# Mutating an antibody Fv against an Aquirufa transposase IS200-like protein

The target was a transposase IS200-like domain-containing protein from Aquirufa, possibly just one domain of it. The site examined combined the N-terminal loop, neighbouring strands and loops, and helical surfaces, mixing polar and hydrophobic side chains.

Target sequence: MNMSDSLIQIYVHAVWTTKNREPFILPELKDPLCKHIQAELEKMNCQLIIINSMPNRIHCLFSICSTKSISFIIKQIKGSSSRYINLQYSPPNKLEWQIGYAAFSVSKLALNKVYEYIKFQHDIHGFKSMDNK

Starting Fv: VH: DVQLQESGPSLVKPSQTLSLTCSVTGDSITSRHWSWIRKFPGNRLEYMGFVTTDGETYYNPSLKSRISITRDTSKNQYYLDLNSVTTEDTATYYCANRFAEYWGQGTLVTVSA VL: DIVLTQSPATLSVTPGNSVSLSCRASQSILSALHWYQQKSHESPRLLIKYASSLESGIPSRFSGSGSGTDFTLSINSVETEDFGMYFCQQTLEQIFTFGGGTKLEIK

Predicted complex (target, then binder):
């Protein structure tokens, strides 16, 4: 069977939070955390289109070109990113993720809307305003 | 540091198979996705396809019946085979990782009778 | 396929002046647009990822902007080592595609 006969273009919006929504993602950790997640997605034949990190949660939009399940991809990202941040940066409060995540398929027509939504995510009211995710 | 080096013939006759090798150092070939990209005379770049860490392949539809990308993990190498070449396949061929952050130096392959 | 159209095809500039290079996509590619530089007899070099993220080791005189269909690479105060070809690439859809290039040359 020739695998080159397949075309897969699936887009996912994923959201997950820190344990108990604690603000474990300090400003200086944002860039290394996001770069690590990008590298992990690339290892799994996925492409990170946009990511935004708030003090207690992650929103990302990525494409899948892999046979791996969404649950496997997100579990790998969450597990490896917390280990990486804790080992490399030893933050005063260890980064821990809450069990679970939300993942939504994104149609090609909706891509721009979801992209803009993630791009302009802000922590307007600190940690209280994030409970809806 | 990841380094890529293309090798293979510089001249291929029409209707033959163009076969190139990319030697990878500084990383295991199974830890990344690897691609072939070519640049035609006149500076047009074409992404030819890639092979995943699991050995799955994805090819440019314009090449799908002619292209094969394979790898040999024991030699830490991956390969391009392009069948039934014509003079329009004359190009500089580059190996690169999937998102083209690392490139080989490129090798010019001329297809002529 | 997503077609990327780069303009101008050739841009002549005196070192020290600033320039902007355009890349337009045939349909929205969000910010999945990347810029490469290729000097004579060299391999392409990644300058900017995702429209505006400057790669490590790339001089700060390079910057990128845009989203959707219209993208710009700007070089503030062009230096002699900046002459060569510039290509844009989209990675929103498989298979990735490149623009036709802009040649930046000394005036």
């Amino acid at each position: 069977m020739n695998m080159s006969d397949s075309l897969i273009q699936i887009y996912v919006h994923a959201v997950w939070t820190t344990k108990n929504r604690e603000p474990f993602i300090l400003p200086e950790l944002k860039d290394p955390l996001c770069k690590h997640i990008q590298a992990e997605l690339e290892k799994m034949n996925c492409q990170l289109i946009i990511i935004n990190s708030m003090p207690n949660r992650i929103h990302c939009l990525f494409s899948i070109c892999s046979t791996k399940s969404i649950s496997f991809i997100i579990k790998q990202i969450k597990g490896s990113s917390s280990r990486y941040i804790n080992l490399q940066y030893s933050p005063p409060n260890k980064l821990e993720w809450q069990i679970g995540y939300a993942a939504f398929s994104v149609s090609k027509l909706a891509l721009n809307k979801v992209y803009e939504y993630i791009k302009f995510q802000h922590d307007i009211h600190g940690f209280k305003s994030m409970d809806n995710k | 540091d990841v380094q890529l080096q293309e090798s293979g013939p510089s001249l291929v006759k029409p209707s033959q198979t163009l076969s190139l090798t990319c030697s990878v150092t500084g990383d295991s070939i199974t830890s990344r996705h690897w691609s072939w990209i070519r640049k035609f005379p006149g500076n047009r770049l074409e992404y030819m396809g890639f092979v995943t860490t699991d050995g799955e392949t994805y090819y440019n539809p314009s090449l799908k019946s002619r292209i094969s990308i394979t790898r040999d993990t024991s030699k830490n190498q991956y390969y391009l085979d392009l069948n039934s070449v014509t003079t329009e396949d004359t190009a500089t061929y580059y190996c690169a990782n999937r998102f083209a952050e690392y490139w080989g130096q490129g090798t010019l392959v001329t297809v002529s009778a | 396929d997503i077609v990327l159209t780069q303009s101008p095809a050739t841009l002549s500039v005196t070192p020290g002046n600033s320039v902007s290079l355009s890349c337009r996509a045939s349909q929205s590619i969000l910010s999945a647009l990347h810029w490469y530089q290729q000097k004579s007899h060299e391999s392409p070099r990644l300058l900017i990822k995702y429209a505006s993220s400057l790669e490590s080791g790339i001089p700060s005189r390079f910057s990128g902007s845009g989203s959707g269909t219209d993208f710009t690479l700007s070089i503030n105060s062009v230096e002699t080592e900046d002459f060569g070809m510039y290509f844009c690439q989209q990675t929103l859809e498989q298979i990735f595609t490149f623009g036709g290039g802009t040649k930046l040359e000394i005036k």

Every structure and every effect on binding here was computed, and none was measured. Antibody residues carry H: (heavy chain) or L: (light chain), target residues have no prefix, and numbering runs sequentially along each chain. Each variant was built on and compared with the parent sequence, the best design up to that point. The first parent could not be placed reliably on the target.

Variant 1. H:F99W/L:L92P weakened the modelled interaction. The mutations enlarged an aromatic ring in CDR-H3 and put proline, which stiffens the backbone and lacks an amide hydrogen, into CDR-L3. Neither parent nor variant docked reliably, so contacts could not explain the result.

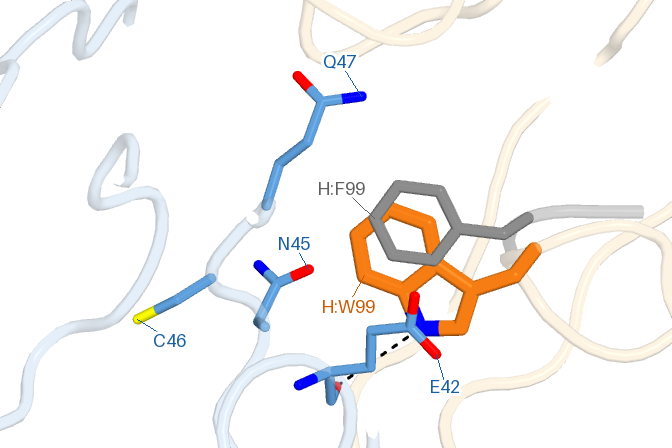
H:F99W is shown with Glu42, Asn45, Cys46 and Gln47, with the old side chain gray, the new one orange and target residues blue. These views use one predicted model apiece and draw its polar contacts as dashes; only those that persist from model to model count as bonds in the text.

Variant 2. With L:S31Y/L:E93D, the modelled interaction got weaker. A small hydroxyl side chain in CDR-L1 became a bulky phenol, while an acid in CDR-L3 kept its charge but lost reach. The binding position remained uncertain.

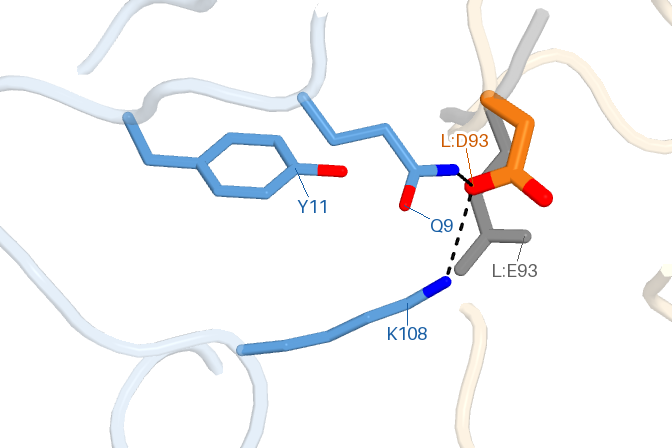
L:E93D is shown with Gln9, Tyr11 and Lys108.

Variant 3. H:R98S/L:S31M gave a weaker modelled interaction. CDR-H3 lost a long, positively charged hydrogen-bond donor, and CDR-L1 exchanged a hydroxyl for a flexible hydrophobic chain. No dependable contacts were available to distinguish their effects.

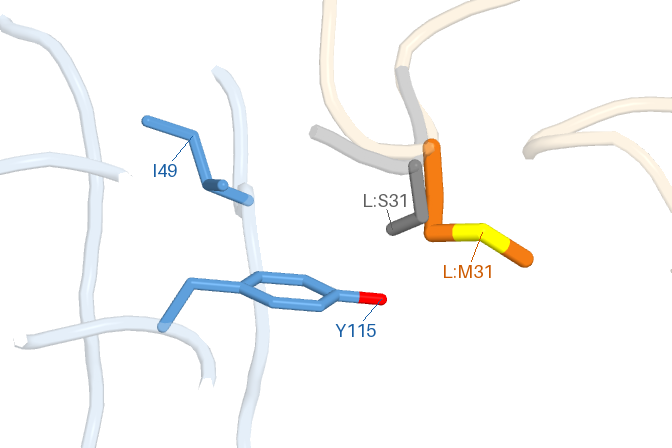
L:S31M is shown with Ile49 and Tyr115.

Variant 4. H:H33R/H:D54R left the modelled interaction weaker. Arginines replaced a histidine in CDR-H1 and an aspartate in CDR-H2, making this surface considerably more positive. The Fv still had no settled orientation, so charge could not be singled out as the cause.

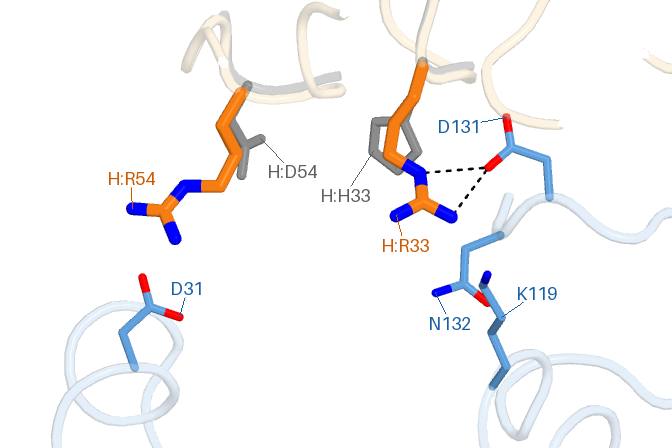
H:H33R/H:D54R is shown with Asp31, Lys119, Asp131 and Asn132, with the old binder superimposed on the new pose.

Variant 5. Under L:T91S/L:E93Y, the modelled interaction weakened. Both mutations lay in CDR-L3: one removed a methyl group while keeping the hydroxyl, and the other traded a negative charge for an aromatic ring. Without a trustworthy complex, neither could be assigned the loss.

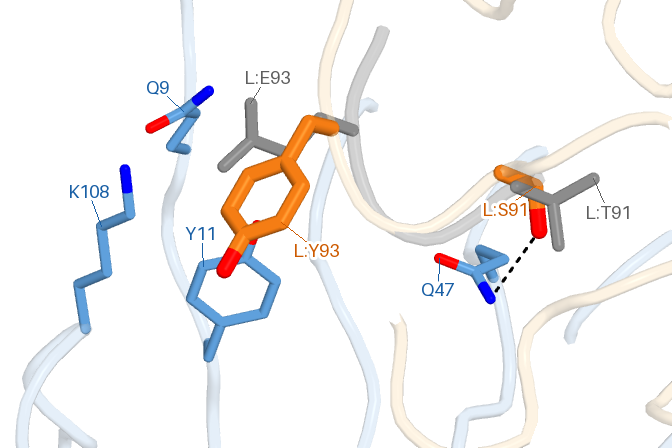
L:T91S/L:E93Y is shown with Gln9, Tyr11, Gln47 and Lys108.

Variant 6. H:Y58G/L:L92P made the modelled interaction weaker. Glycine stripped a ring from CDR-H2 and freed its backbone. Both variants carrying L:Pro92 had now fallen behind, though each had a second mutation and neither docked convincingly.

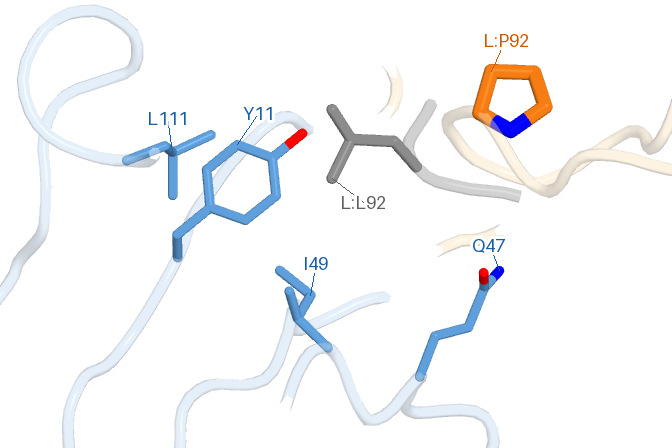
L:L92P is shown with Tyr11, Gln47, Ile49 and Leu111.

Variant 7. For H:D54W/H:F99E, the modelled interaction was weaker. An acid became an aromatic in CDR-H2, and the reverse happened in CDR-H3. Net charge was preserved but redistributed, and the placement stayed too doubtful to interpret.

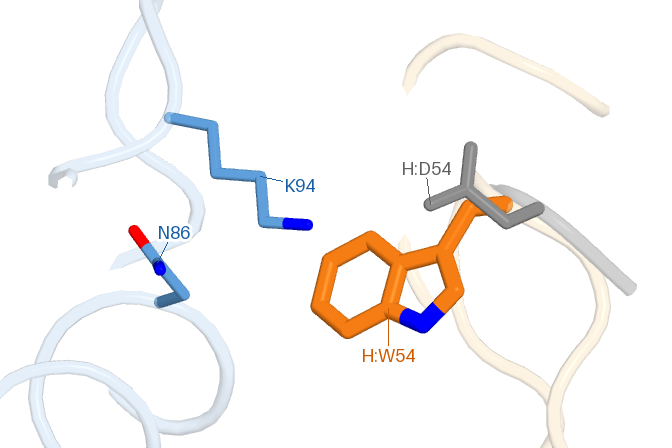
H:D54W is shown with Asn86 and Lys94, with the old binder superimposed on the new pose.

Variant 8. H:T57S/L:K49A weakened the modelled interaction. It trimmed a methyl from CDR-H2 and removed a positive charge from the light-chain framework beside CDR-L2. Framework residues can support neighbouring loops, but no reliable structure showed whether that mattered here.

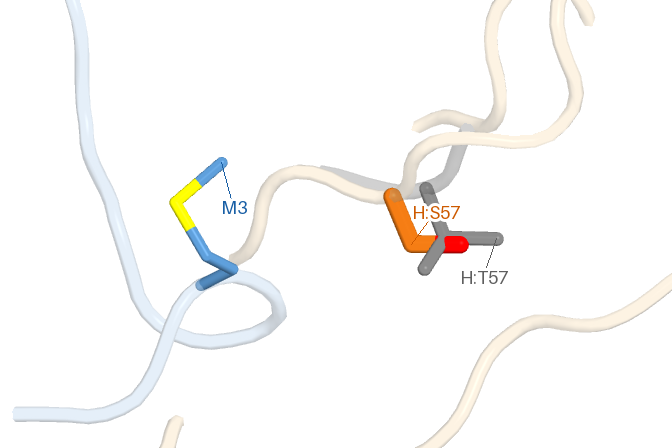
H:T57S is shown with Met3.

Variant 9. L:S31L/L:L92T produced a weaker modelled interaction, again with uncertain docking. CDR-L1 became more hydrophobic and CDR-L3 more polar. Tyrosine, methionine and leucine had now each replaced L:Ser31 in a weaker variant, hinting that bulk was unwelcome there, although none was tested alone. The starting sequence remained the parent.

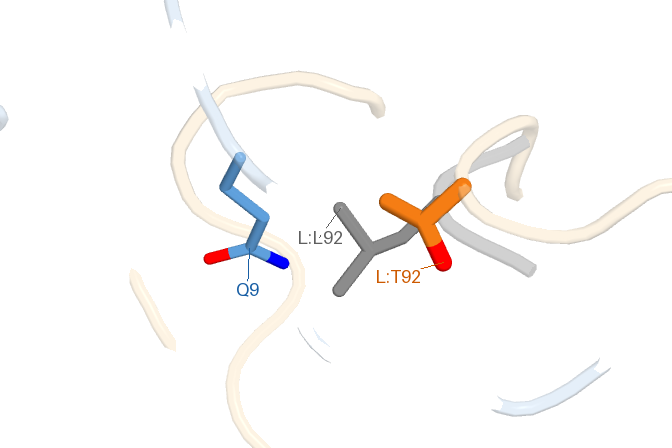
L:L92T is shown with Gln9, with the old binder superimposed on the new pose.

Variant 10. H:T57I/L:T91S strengthened the modelled interaction, and the Fv now took up a well-defined position. In CDR-L3, L:Ser91 hydrogen-bonded to Gln47 through both its backbone and its side chain, while H:Ile57 in CDR-H2 only grazed Ser4. The smaller serine may have given the glutamine amide room to approach. However, L:T91S had also appeared in the weaker variant 5, so its value seemed to depend on the accompanying mutation. Both mutations entered the parent sequence.

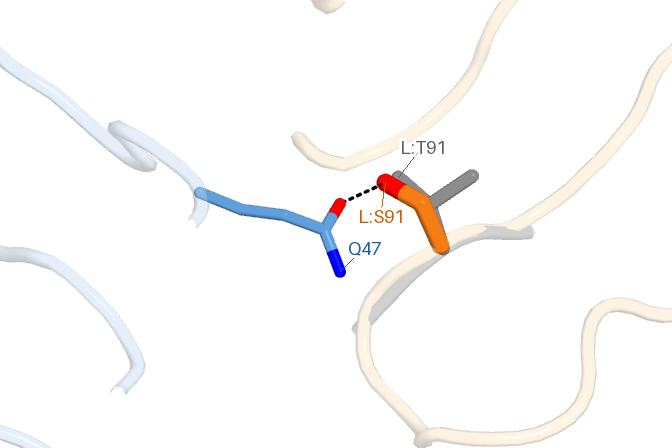
L:T91S is shown with Gln47.

Variant 11. With H:R98N/H:F99L, the modelled interaction became much weaker. In the parent's CDR-H3, H:Arg98 hydrogen-bonded to Asn45, and H:Phe99 lay against Glu42 and Gln47. After the mutations, the defined binding position was gone. Asparagine can still donate hydrogen bonds but has far less reach, and leucine lacks a flat aromatic face, so either loss could have been responsible.

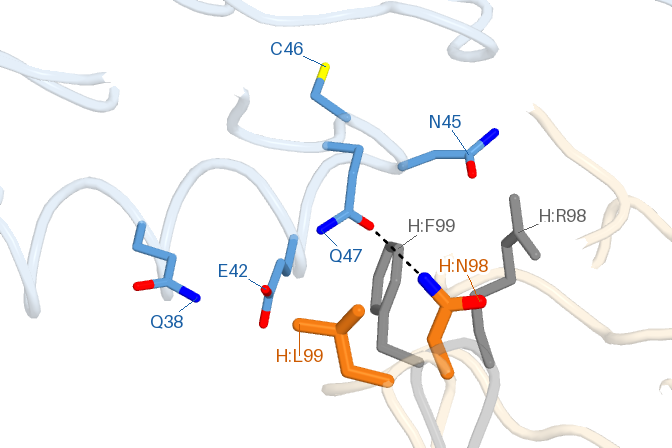
H:R98N/H:F99L is shown with Gln38, Glu42, Asn45, Cys46 and Gln47.

Variant 12. H:Y59W/L:F96M sharply weakened the modelled interaction, and the docking became unreliable. H:Tyr59 in CDR-H2 had only brushed Asn2 and Ser4, and L:Phe96 in CDR-L3 had made glancing contact with Gln47. Such light contacts did not explain so large a loss. Position L:96 usually lies where the two variable domains meet, so its ring may have helped to shape the binding surface.

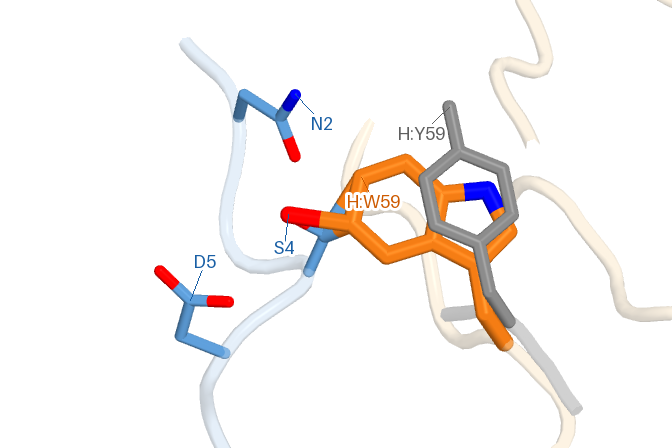
H:Y59W is shown with Asn2, Ser4 and Asp5.

Variant 13. L:A32L/L:F96Y made the modelled interaction much stronger. L:Ala32 in CDR-L1 had had no consistent target contact, whereas leucine reached Ile49, a natural hydrophobic partner. L:Tyr96 kept the ring and added a hydroxyl, turning a marginal contact with Gln47 into a hydrogen bond. Elsewhere, H:Thr52 settled against Asn45, H:Glu56 hydrogen-bonded to Thr67, and L:Tyr50 to Gln38. L:Leu30 gave up its packing on Ile49, while L:Ser31 lost its bond to the Ile49 backbone and its packing on Tyr115. The gain plausibly reflected this wider rearrangement as well as the two new side chains, and both mutations were carried forward.

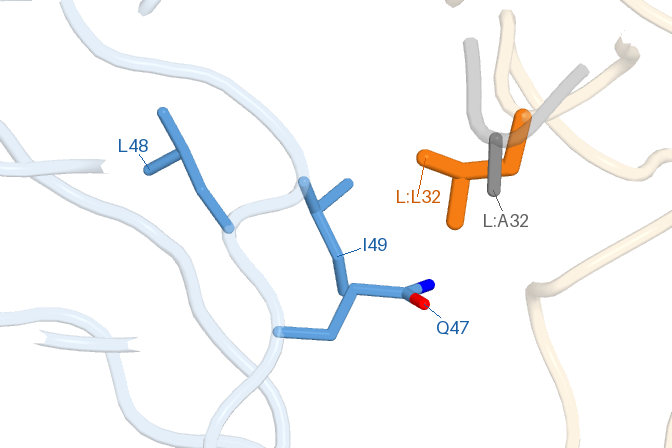
L:A32L is shown with Gln47, Leu48 and Ile49.

Variant 14. H:R32N/H:E101Y yielded a stronger modelled interaction. H:Glu101 in CDR-H3 had sat close to Glu42, bringing two negative charges together. Tyrosine removed that pairing, hydrogen-bonded to Glu42 and packed against it. H:Tyr59 also gained contact with Met3. Position H:32 in CDR-H1 had no lasting contact as either arginine or asparagine, so relief of repulsion at H:101 was the likelier explanation, though it was not tested separately. The pair joined the parent sequence.

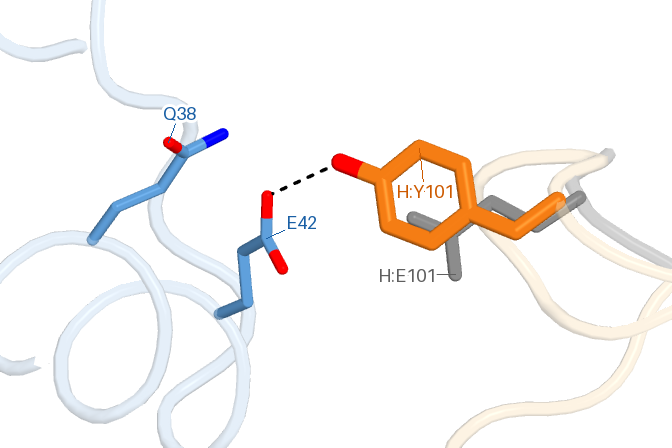
H:E101Y is shown with Gln38 and Glu42.

Variant 15. H:I57T/L:S31A left the modelled interaction essentially unchanged. The restored H:Thr57 skimmed Met3 and Ser4, much as isoleucine had skimmed Asn2 and Ser4. L:Ala31 could not keep serine's hydrogen bond to Tyr115 and only brushed that residue. The contacts of H:Thr52 with Asn45 and H:Tyr59 with Met3 also lapsed. Apparently neither the isoleucine nor the serine hydroxyl was essential, provided L:31 stayed small. The parent was retained.

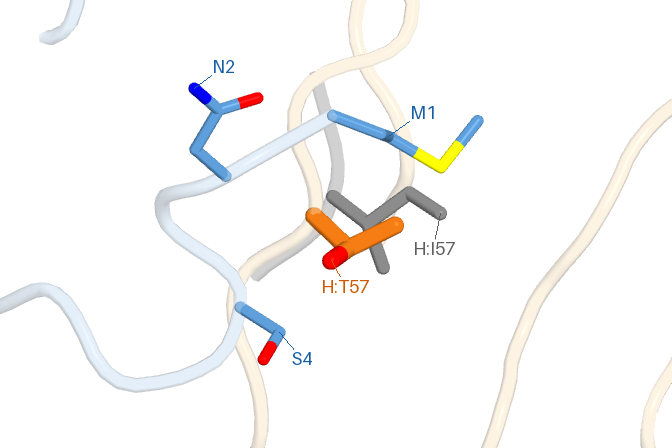
H:I57T is shown with Met1, Asn2 and Ser4.

Variant 16. After H:I57T/L:Q94V, the modelled interaction was about as strong as before. L:Gln94 in CDR-L3 had lightly touched Ser6, Leu7, Ile8 and Cys65. The compact, hydrophobic valine packed against Leu7, Gln9 and Cys65, and its backbone hydrogen-bonded to Gln9. H:Thr57 stayed peripheral, near Ser4 and Ser6. H:Tyr58 gained packing on Cys65, but H:Tyr59 lost Met3 and L:Tyr50 no longer packed on Leu48. These gains and losses may have cancelled, and neither mutation was kept.

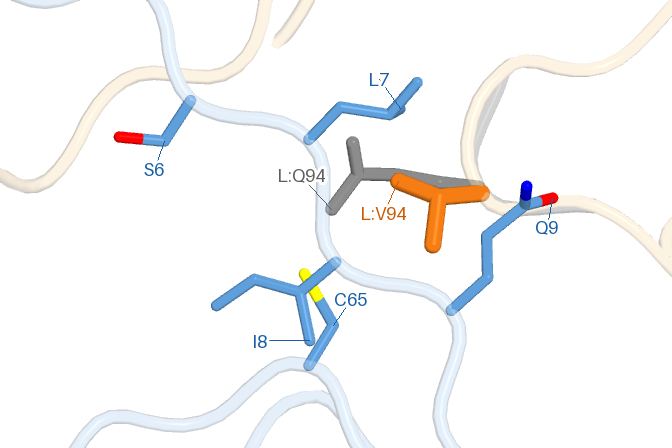
L:Q94V is shown with Ser6, Leu7, Ile8, Gln9 and Cys65.

Variant 17. H:I57T/L:L30Y weakened the modelled interaction. L:Tyr30 in CDR-L1 kept leucine's packing on Leu111, Asn112 and Tyr115, extended to Ile49 and hydrogen-bonded to Asn112. H:Thr57 replaced isoleucine's faint contacts with bonds to the backbones of Ser4 and Ser6. Meanwhile, L:Tyr50 gained packing on Gln38 and a bond to Glu42 but lost its bond to the Leu48 backbone, and the H:Thr52 and H:Tyr59 contacts with Asn45 and Met3 disappeared. Since H:I57T had been tolerated twice, the larger ring at L:30 was the likelier cause, perhaps by shifting the Fv. Added local contacts had not made a better interface, and the parent stood.

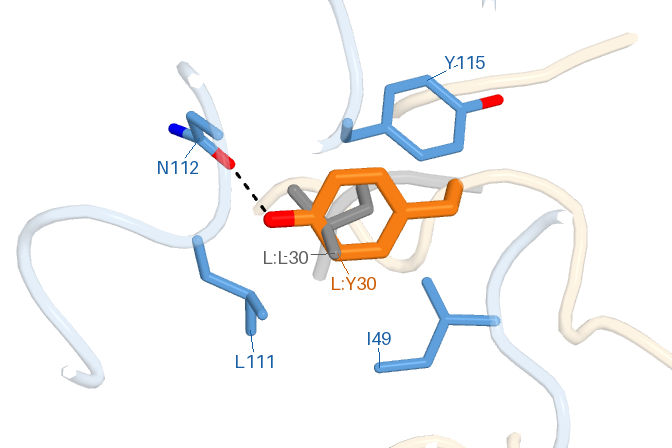
L:L30Y is shown with Ile49, Leu111, Asn112 and Tyr115.

The best design was variant 14, carrying H:R32N/H:T57I/H:E101Y/L:A32L/L:T91S/L:F96Y. Its modelled interaction was far stronger than that of the starting Fv, and its interface was predicted with confidence.

Final Fv: VH: DVQLQESGPSLVKPSQTLSLTCSVTGDSITSNHWSWIRKFPGNRLEYMGFVTTDGEIYYNPSLKSRISITRDTSKNQYYLDLNSVTTEDTATYYCANRFAYYWGQGTLVTVSA VL: DIVLTQSPATLSVTPGNSVSLSCRASQSILSLLHWYQQKSHESPRLLIKYASSLESGIPSRFSGSGSGTDFTLSINSVETEDFGMYFCQQSLEQIYTFGGGTKLEIK

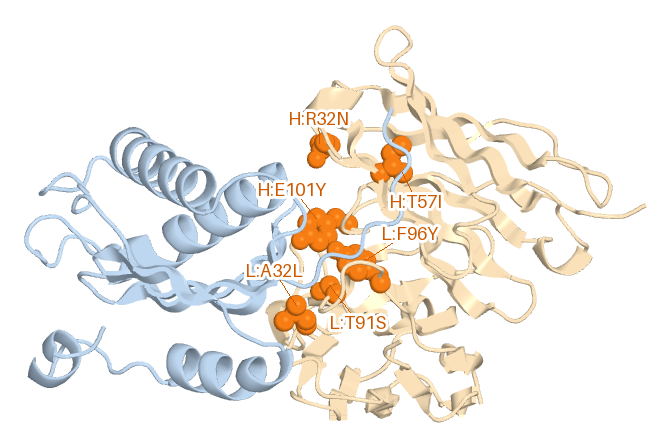
The final complex is shown with the target pale blue, the binder pale orange and side chains that differ from the start as orange spheres.

The predictions favored a binder that met the stretch from Glu42 to Ile49 with aromatic rings and hydrogen-bonding groups. H:Phe99 and H:Tyr101 covered Glu42, H:Arg98 bonded to Asn45, and H:His33 bonded to the backbones of Glu42, Lys43 and Asn45. L:Tyr96 supplied a hydroxyl for Gln47, L:Tyr50 bonded to Gln38 and the Leu48 backbone, and L:Leu32 gave Ile49 an aliphatic partner.

Around this core, the modelled interface favored leucine at L:30 against Leu111, Asn112 and Tyr115, a small residue at L:31, and L:Leu92 against Tyr11. Acids at H:54 and L:93 formed salt bridges with Lys68 and Lys108, and H:Tyr58 rested on Ser6 and Ile8. Positions H:57 and L:94 appeared more permissive.

The predictions argued against an acid facing Glu42, shortening the H:Arg98 and H:Phe99 pair, losing the ring at L:96, and adding bulk at L:30 or L:31. Because mutations always came in pairs, these preferences remained inferences about individual positions, and actual binding was untested.